# Side-chain replacements in a minibinder against an Amphibacillus Spo0B domain-containing protein

Target sequence: MDEKEIVNLLRHYRHDWSNDLQVIMGYAQMGKLDKVQQKSAEVAERLMREQQFQNMDLPATILKLMRLNNLETGIRWEPVIEIVEPPIINDHQLAHLVESVHQIISKYLMNSMLYHGTIKFQQFKKQPFRLILEINQALKDLTVLIDELTATDYRIQIVSAQEERLVVVWEAD

Starting binder, 76 residues: SAERNRKLLQVLADLKAIRQSKALSDEEKKAEVFAVLGRLAALMPEGNRDFARSIIAYAFRENGRSLDGVDEVVDN

Co-folded model of the target and the binder:
């Protein structure tokens, strides 16, 4: 990924904070205090999430996730950060893993549906790093999807595979 | 930082309290809301900039560049 593409992805991810503030102030001027509260909560949540990403110290993985979420691939991954110490993981390897799993799952989406998934980054003390992906929506050909995931060299574990629930885990060595 | 997150949560709590106040007029609520939004605005550029800087610095390192231009790119 070249520098120009990275800068462009960051501009999309950073969102125009000035524009968000202007929208909130407009609601305040009109006396729409419920909208002020709602939009301010959205902005604050994004700011706190950005701090969590910085605490991961995994820039290649962060950029990969931002790109995947920006490419309209049919899945929006919501990150969950459960890191109590710096992750013990190779960043570029993790970025490739995230992309590979995303590309496999994206082949099994039902047409014209937007999927929402959770991608959890977990590092507890004296434990291996874990990546946990969860989708609570129906996927096509679930058995074939599971076979493809388990056929990779990543040693992906299928924790749940039900009609409307897929949970997969990858654990670092 | 934990201090920034605490301040953000306090902004949200204050906005909720103002909206729910039965003691404030609509004009007083508006004035109080703008004061709280000033605090929110003060928190926004710092958090966004630090994250963007870390990612752009990573990009410079991956392309074999010194970090001497990072802040200019972050700010534009």
């Amino acid at each position: 990924m070249d520098e120009k593409e990275i800068v462009n992805l960051l501009r999309h991810y950073r969102h125009d904070w000035s524009n968000d503030l202007q929208v909130i102030m407009g609601y305040a001027q009109m006396g729409k205090l419920d909208k002020v509260q709602q939009k301010s909560a959205e902005v604050a949540e994004r700011l706190m999430r950005e701090q969590q990403f910085q605490n991961m110290d995994l820039p290649a993985t962060i950029l990969k996730l931002m790109r995947l979420n920006n490419l309209e691939t049919g899945i929006r991954w919501e990150p969950v950060i459960e890191i109590v110490e710096p992750p013990i993981i190779n960043d570029h390897q993790l970025a490739h893993l995230v992309e590979s799993v995303h590309q496999i799952i994206s082949k099994y989406l039902m047409n014209s549906m937007l999927y929402h998934g959770t991608i959890k980054f977990q590092q507890f003390k004296k434990q291996p790093f874990r990546l946990i992906l969860e989708i609570n929506q129906a996927l096509k050909d679930l058995t074939v999807l599971i076979d493809e995931l388990t056929a990779t060299d990543y040693r992906i574990q299928i924790v749940s595979a039900q009609e409307e629930r897929l949970v997969v885990v990858w654990e670092a060595d | 930082s934990a201090e920034r997150n605490r301040k953000l949560l306090q902004v949200l709590a204050d906005l909720k309290a103002i909206r729910q106040s039965k003691a404030l007029s609509d004009e007083e609520k508006k004035a109080e809301v703008f004061a709280v939004l000033g605090r929110l605005a003060a928190l926004m550029p710092e958090g966004n900039r630090d994250f963007a800087r870390s990612i752009i610095a990573y990009a410079f390192r991956e392309n074999g560049r010194s970090l001497d231009g990072v802040d200019e790119v972050v700010d534009n």

The site is mostly helical. Binder helix 1 lies along target L33 to M48. Binder helix 2 crosses target Q29, M25, L21 and W17, then reaches a largely hydrophobic patch around target L10, F53, P59 and L63. In the following loop, binder R65 pairs with target E3.

Every structure and binding effect here is a computational prediction, with nothing measured. Each variant is built on and compared with the parent, the best design so far.

## 1. V33A/I55L

With V33A/I55L in binder helix 2, binding is predicted to go up. L55 keeps the isoleucine's contacts with target L10, P59, I62 and L63 and adds M66, while position 33 only grazes the target before and after. Leucine's branching may fit this patch better, but neither replacement is tested alone. Both enter the parent.

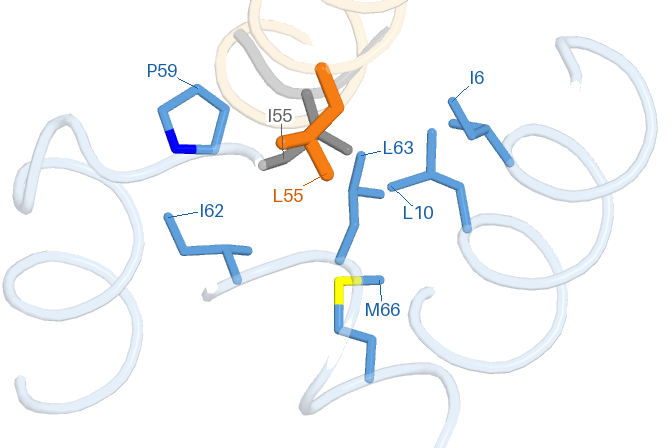
I55L among target L10, P59, I62, L63 and M66, with the old side chain gray, the new one orange and target residues blue. Dashes in these pictures mark polar contacts in a single prediction; the text counts only contacts that most of the models share.

## 2. K30H

After K30H, the modelled binder holds the target more loosely than the parent does. K30, early in helix 2, rests against target Q29 and hydrogen-bonds to its backbone. Histidine bonds to the backbone of target A28 instead and gives up the packing, perhaps for lack of reach. Binder N48 also loses its hydrogen bond to target W17.

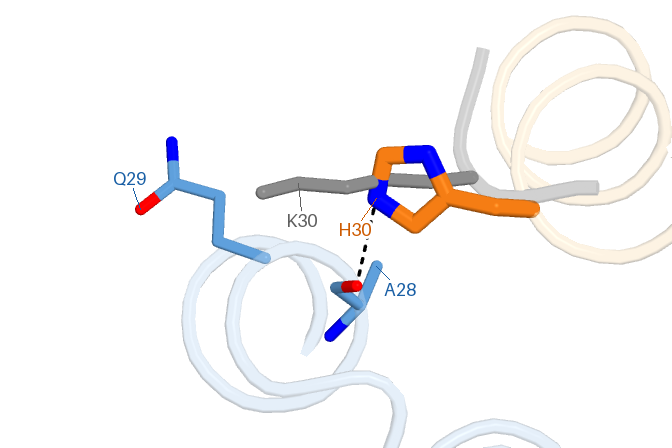
K30H beside target A28 and Q29.

## 3. K29W

The predicted verdict on K29W is much worse binding. K29, in helix 2, lies against target L33. The variant cannot be placed reliably on the target, so contacts offer no explanation. Lysine stays.

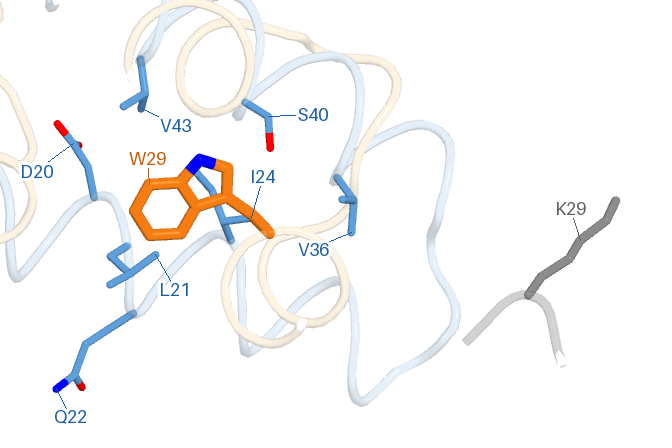
K29W laid onto the parent's pose, with target D20, L21, Q22, I24, V36, S40 and V43.

## 4. L37A

With L37A built in, the target is expected to find the binder an essentially unchanged partner. L37 in helix 2 packs against target I24, M25 and V36, whereas alanine only brushes the surface. Binder K16 also leaves target Q37. New contacts may compensate: binder K30, L40 and E62 reach target G31, V43 and H92, respectively. The parent keeps leucine.

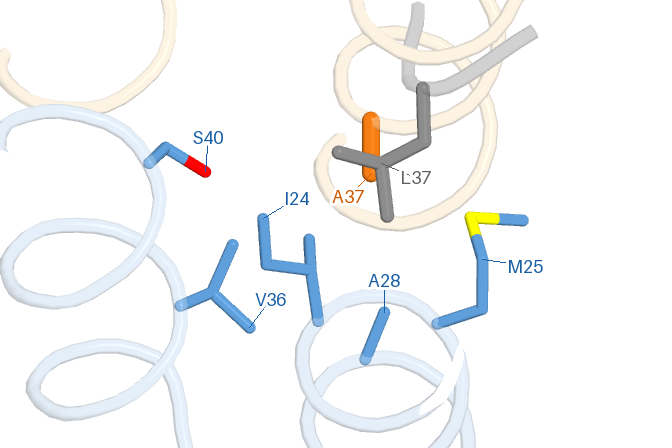
L37A near target I24, M25, A28 and V36.

## 5. L37Y

L37Y underperforms the parent in predicted binding. Tyrosine keeps target I24 and M25 but trades V36 for L21. As with alanine, binder K16 loses target Q37 and binder E62 bonds to target H92. Since shrinking this side chain is tolerated, the likelier problem is fitting a large, polar-tipped ring.

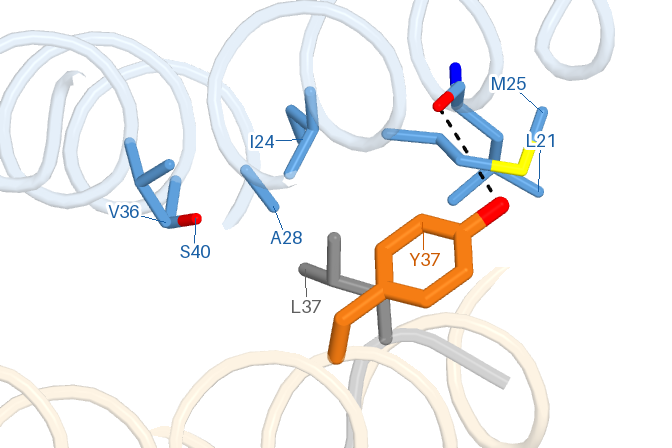
L37Y near target L21, I24, M25 and V36.

## 6. F34H

By the model's reckoning, F34H binds about as well as the parent. F34 in helix 2 covers target M25, A28 and Q29, while histidine retains only A28. Binder K30 gains target G31, and binder N48 loses its bond to target W17. A smaller, more polar ring seems adequate, but it is not carried forward.

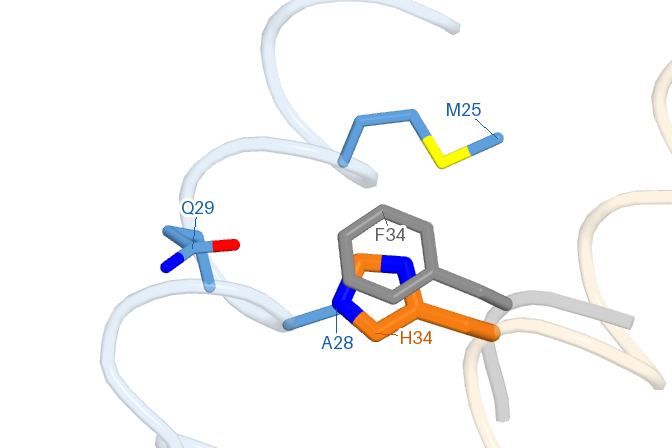
F34H beside target M25, A28 and Q29.

## 7. R65H

If R65H is applied to the binder's loop, computed binding goes down. Histidine touches target D2 and E3 but, being shorter and mostly neutral, does not reproduce arginine's salt bridge to E3. That loss probably outweighs gains elsewhere, including binder F60 on target I6 and binder V73 on target V7. Binder N48 again loses its bond to target W17.

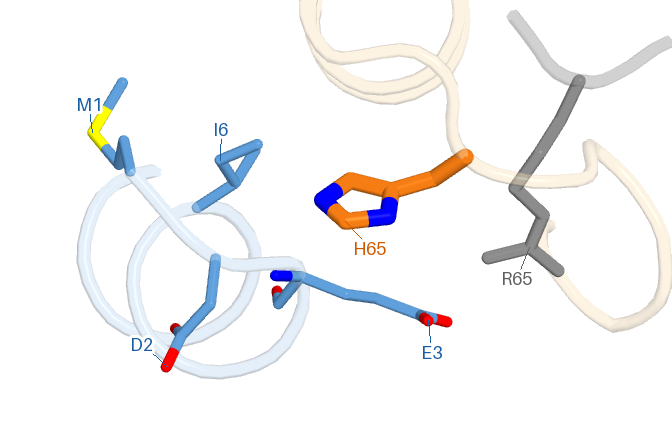
R65H near target M1, D2, E3 and I6, with the old binder laid onto the new pose.

## 8. F60V

After F60V, the predicted grip is looser than the parent's. F60, late in helix 2, leans on target E3, and valine appears too short to keep any contact. The bond from binder N48 to target W17 also goes, but F34H loses it without a net penalty, so the missing ring is the likelier cause.

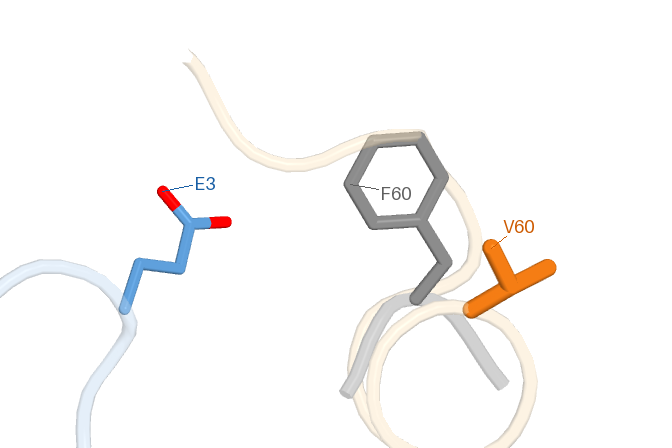
F60V beside target E3.

## 9. S54W

The computed verdict on S54W is improved binding. Serine at this helix 2 position makes no lasting contact. Tryptophan spreads over target F53, Q54, D57 and P59 and hydrogen-bonds to D57, so its broad ring and NH donor seem to suit this partly polar surface. Binder E62 gains a bond to target H92, while binder L55 leaves target I62. W54 joins the parent.

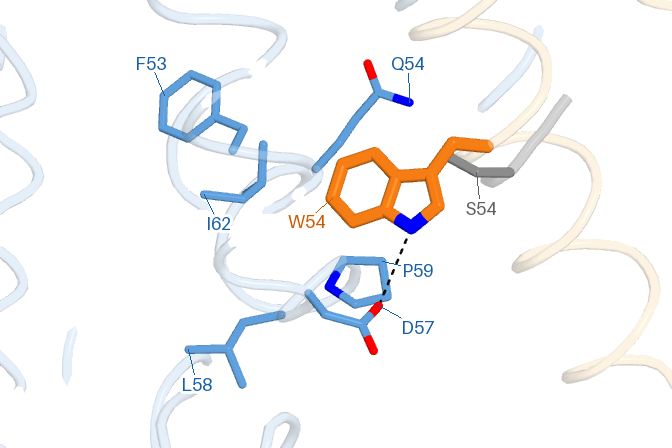
S54W with target F53, Q54, D57 and P59.

## 10. L40A

Given L40A, the target is predicted to find the binder a looser partner. L40 in helix 2 sits against target S40, a contact alanine loses. Binder L8, M44 and F51 also lose target A44, L21 and I62, respectively, which suggests that leucine supports packing beyond its own spot.

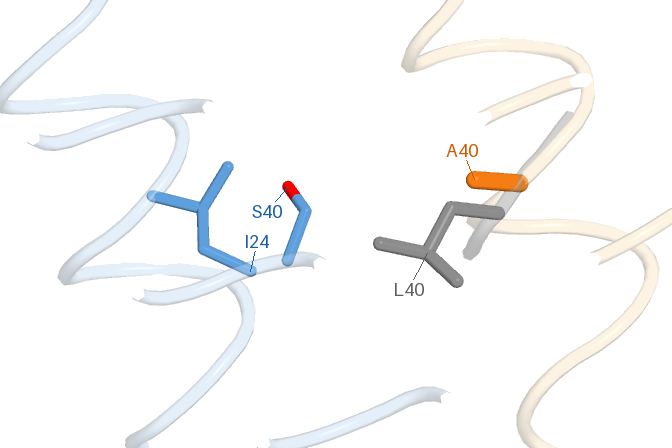
L40A near target I24 and S40.

## 11. K16R/W54S

K16R/W54S falls short of the parent in modelled binding. In helix 1, arginine meets target Q37 as lysine does. S54 gives up the tryptophan's packing and its bond to target D57, although binder D50 and L55 regain target Q54 and I62. Given variant 9, the reversion probably explains the decline; K16R is not isolated.

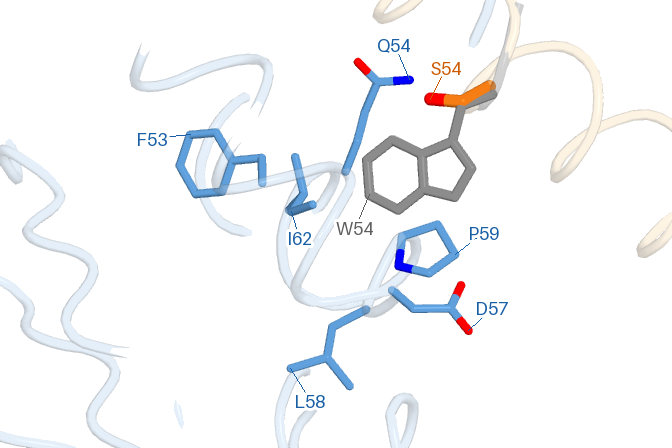
W54S with target F53, Q54, D57 and P59.

## 12. F51S/E62D

The model makes F51S/E62D a far weaker binder than the parent. In helix 2, F51 nestles among target Y13, E50, F53, I62 and M66, whereas serine offers only a hydrogen bond to target Q54. Binder W54 also loses target F53. Binder D62 preserves the bond to target H92, so lost aromatic packing is the likelier cause, though the replacements are not separated.

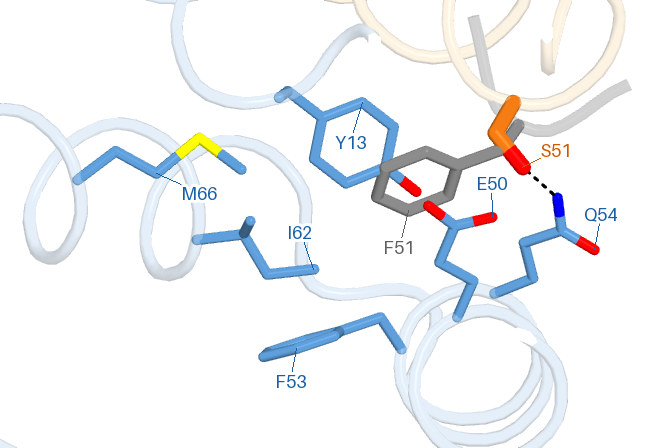
F51S among target Y13, E50, F53, Q54, I62 and M66.

## 13. N48Q

With N48Q, binding is expected to rise. In the current parent, N48 of helix 2 only skims the target. Glutamine, longer by a methylene, hydrogen-bonds to the backbone of target H15 and packs against W17. The added reach appears to outweigh binder F51 losing target I62. Q48 is carried forward.

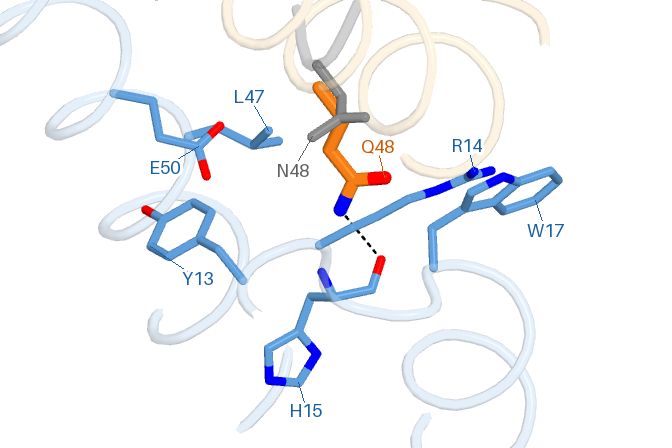
N48Q near target Y13, R14, H15 and W17.

## 14. W54S/Y58F

After W54S/Y58F in helix 2, the modelled hold is weaker than the parent's. Serine again abandons the surface around target D57. F58 keeps target P59, A60 and L63 but lacks the hydroxyl for bonding to H92, and binder A59 loses target E3 and I6. Losing tryptophan could explain the result, leaving the share of Y58F uncertain.

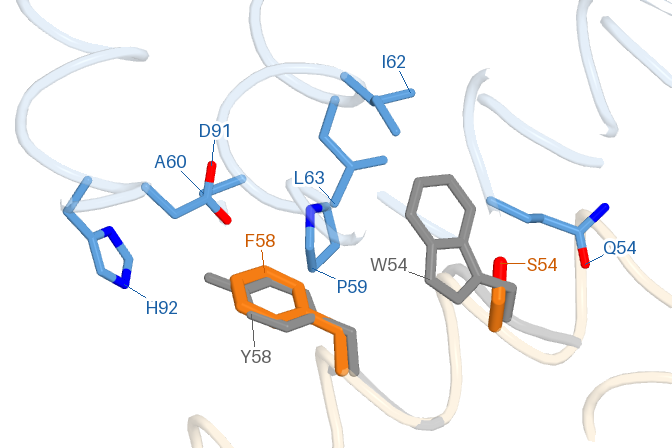
Y58F and W54S with target Q54, P59, A60, L63 and H92.

## 15. I18F/K29W

For I18F/K29W, the predicted verdict is sharply worsened binding. I18 in helix 1 grazes target L33, while F18 makes no stable contact. W29 still meets target L33, but helix 1 contacts rearrange: binder N5, L12 and L15 lose target M48, S40 and V36, while binder L8 and L15 gain target M48 and Q37. Variant 3 points to W29, whose bulk may disturb how the helices sit.

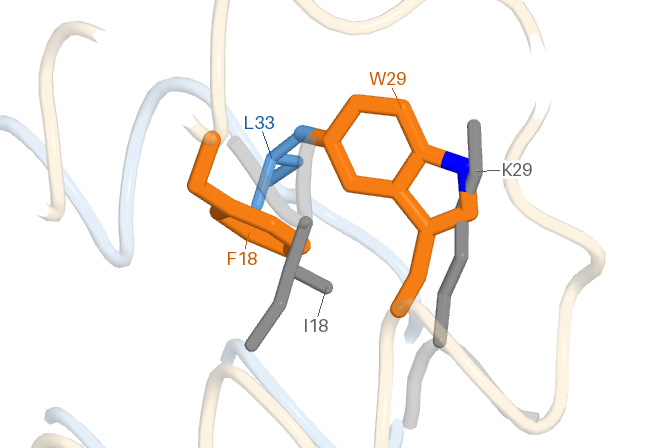
K29W and I18F beside target L33.

## 16. K30Y

With K30Y installed, the target is expected to find a looser partner. Tyrosine lies against target G31 and L33, giving up both the packing and the backbone bond at Q29. Histidine also loses Q29, suggesting that lysine's flexible chain and terminal donor fit better here than a ring.

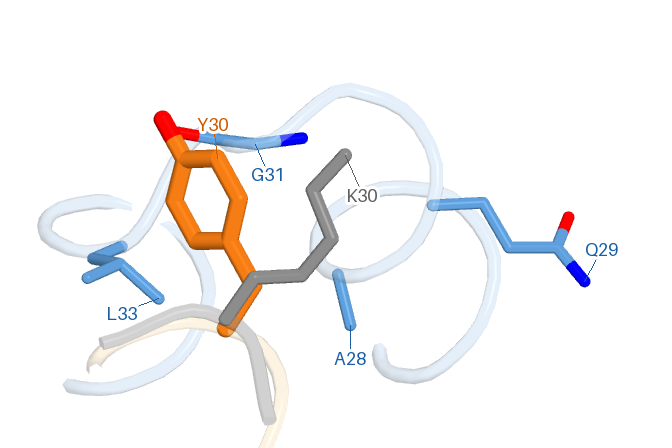
K30Y near target A28, Q29, G31 and L33.

## 17. Y58L/N76H

Y58L/N76H trails the parent by a wide margin in predicted binding. L58 retains target P59 and L63 but loses A60 and the bond to H92. Binder W54 also loses target D57 and L58, despite new packing elsewhere on helix 2. At the binder's terminus, N76 brushes target R11 and R14, while histidine has no persistent contact. The ring at 58 may brace W54, though N76H could contribute.

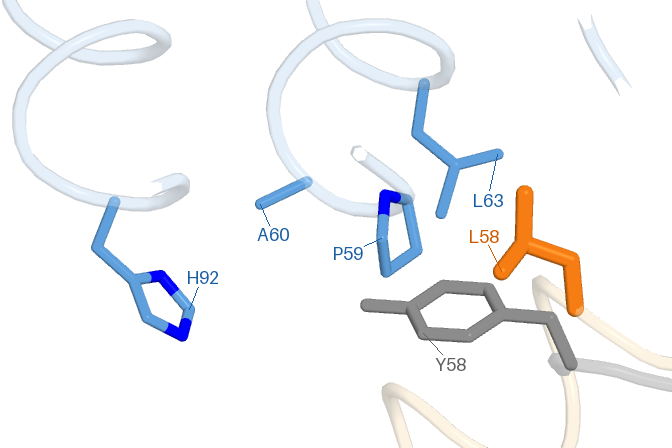
Y58L with target P59, A60, L63 and H92.

## 18. D50S/Y58F

As modelled, D50S/Y58F is about as good a binder as the parent. In helix 2, S50 hydrogen-bonds to target Q54, which aspartate only grazes. F58 keeps the ring's packing but loses the bond to target H92. The changes may offset each other, or both may matter little. Neither is kept.

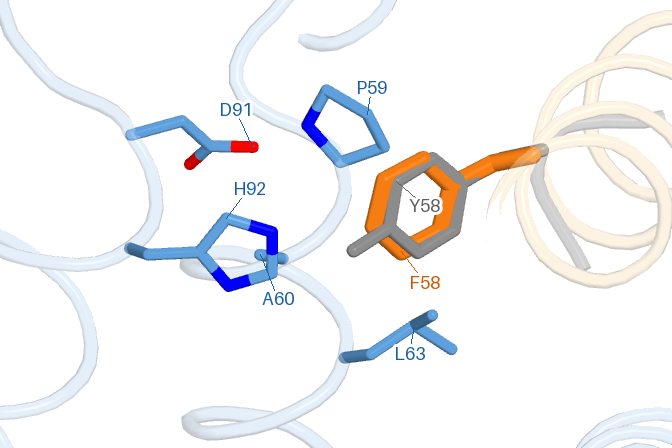
Y58F with target P59, A60, L63, D91 and H92.

## The final design and what the target favors

The best design carries V33A/N48Q/S54W/I55L. It is predicted to bind far better than the starting binder, with a confidently modelled interface.

Final sequence: SAERNRKLLQVLADLKAIRQSKALSDEEKKAEAFAVLGRLAALMPEGQRDFARWLIAYAFRENGRSLDGVDEVVDN

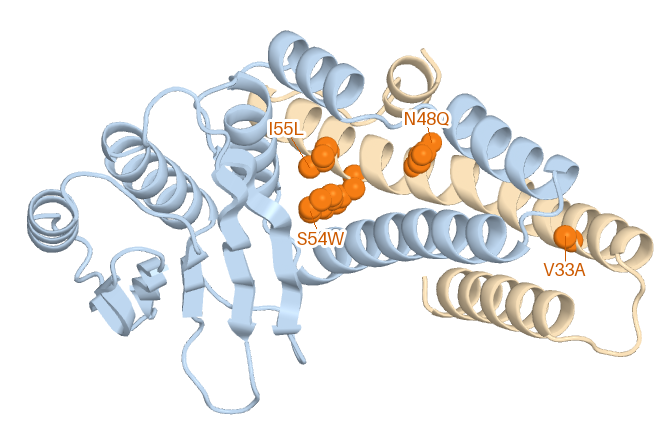
The final complex, with the target pale blue, the binder pale orange and side chains that differ from the start as orange spheres.

The predictions favor large hydrophobic side chains where binder helix 2 meets target F53 through M66. Tryptophan at binder position 54 has the clearest support, combining broad packing with a bond to target D57. Evidence for binder F51, L55 and an aromatic ring at 58 comes from paired replacements. Binder L40 and F60 are worth keeping over smaller residues. Binder L8, L12 and M44 also pack into the interface but remain untested.

Polar contacts appear to need reach: binder Q48 to the backbone of target H15, binder K30 to the backbone of target Q29, and positively charged binder R65 to target E3.

On the binder, the predictions disfavor tryptophan at 29, histidine or tyrosine at 30, tyrosine at 37 and histidine at 65, while tolerating histidine at 34 or alanine at 37. Added bulk is favored where it covers unused target surface, as at 54, and tends to cost predicted binding where it displaces an existing contact.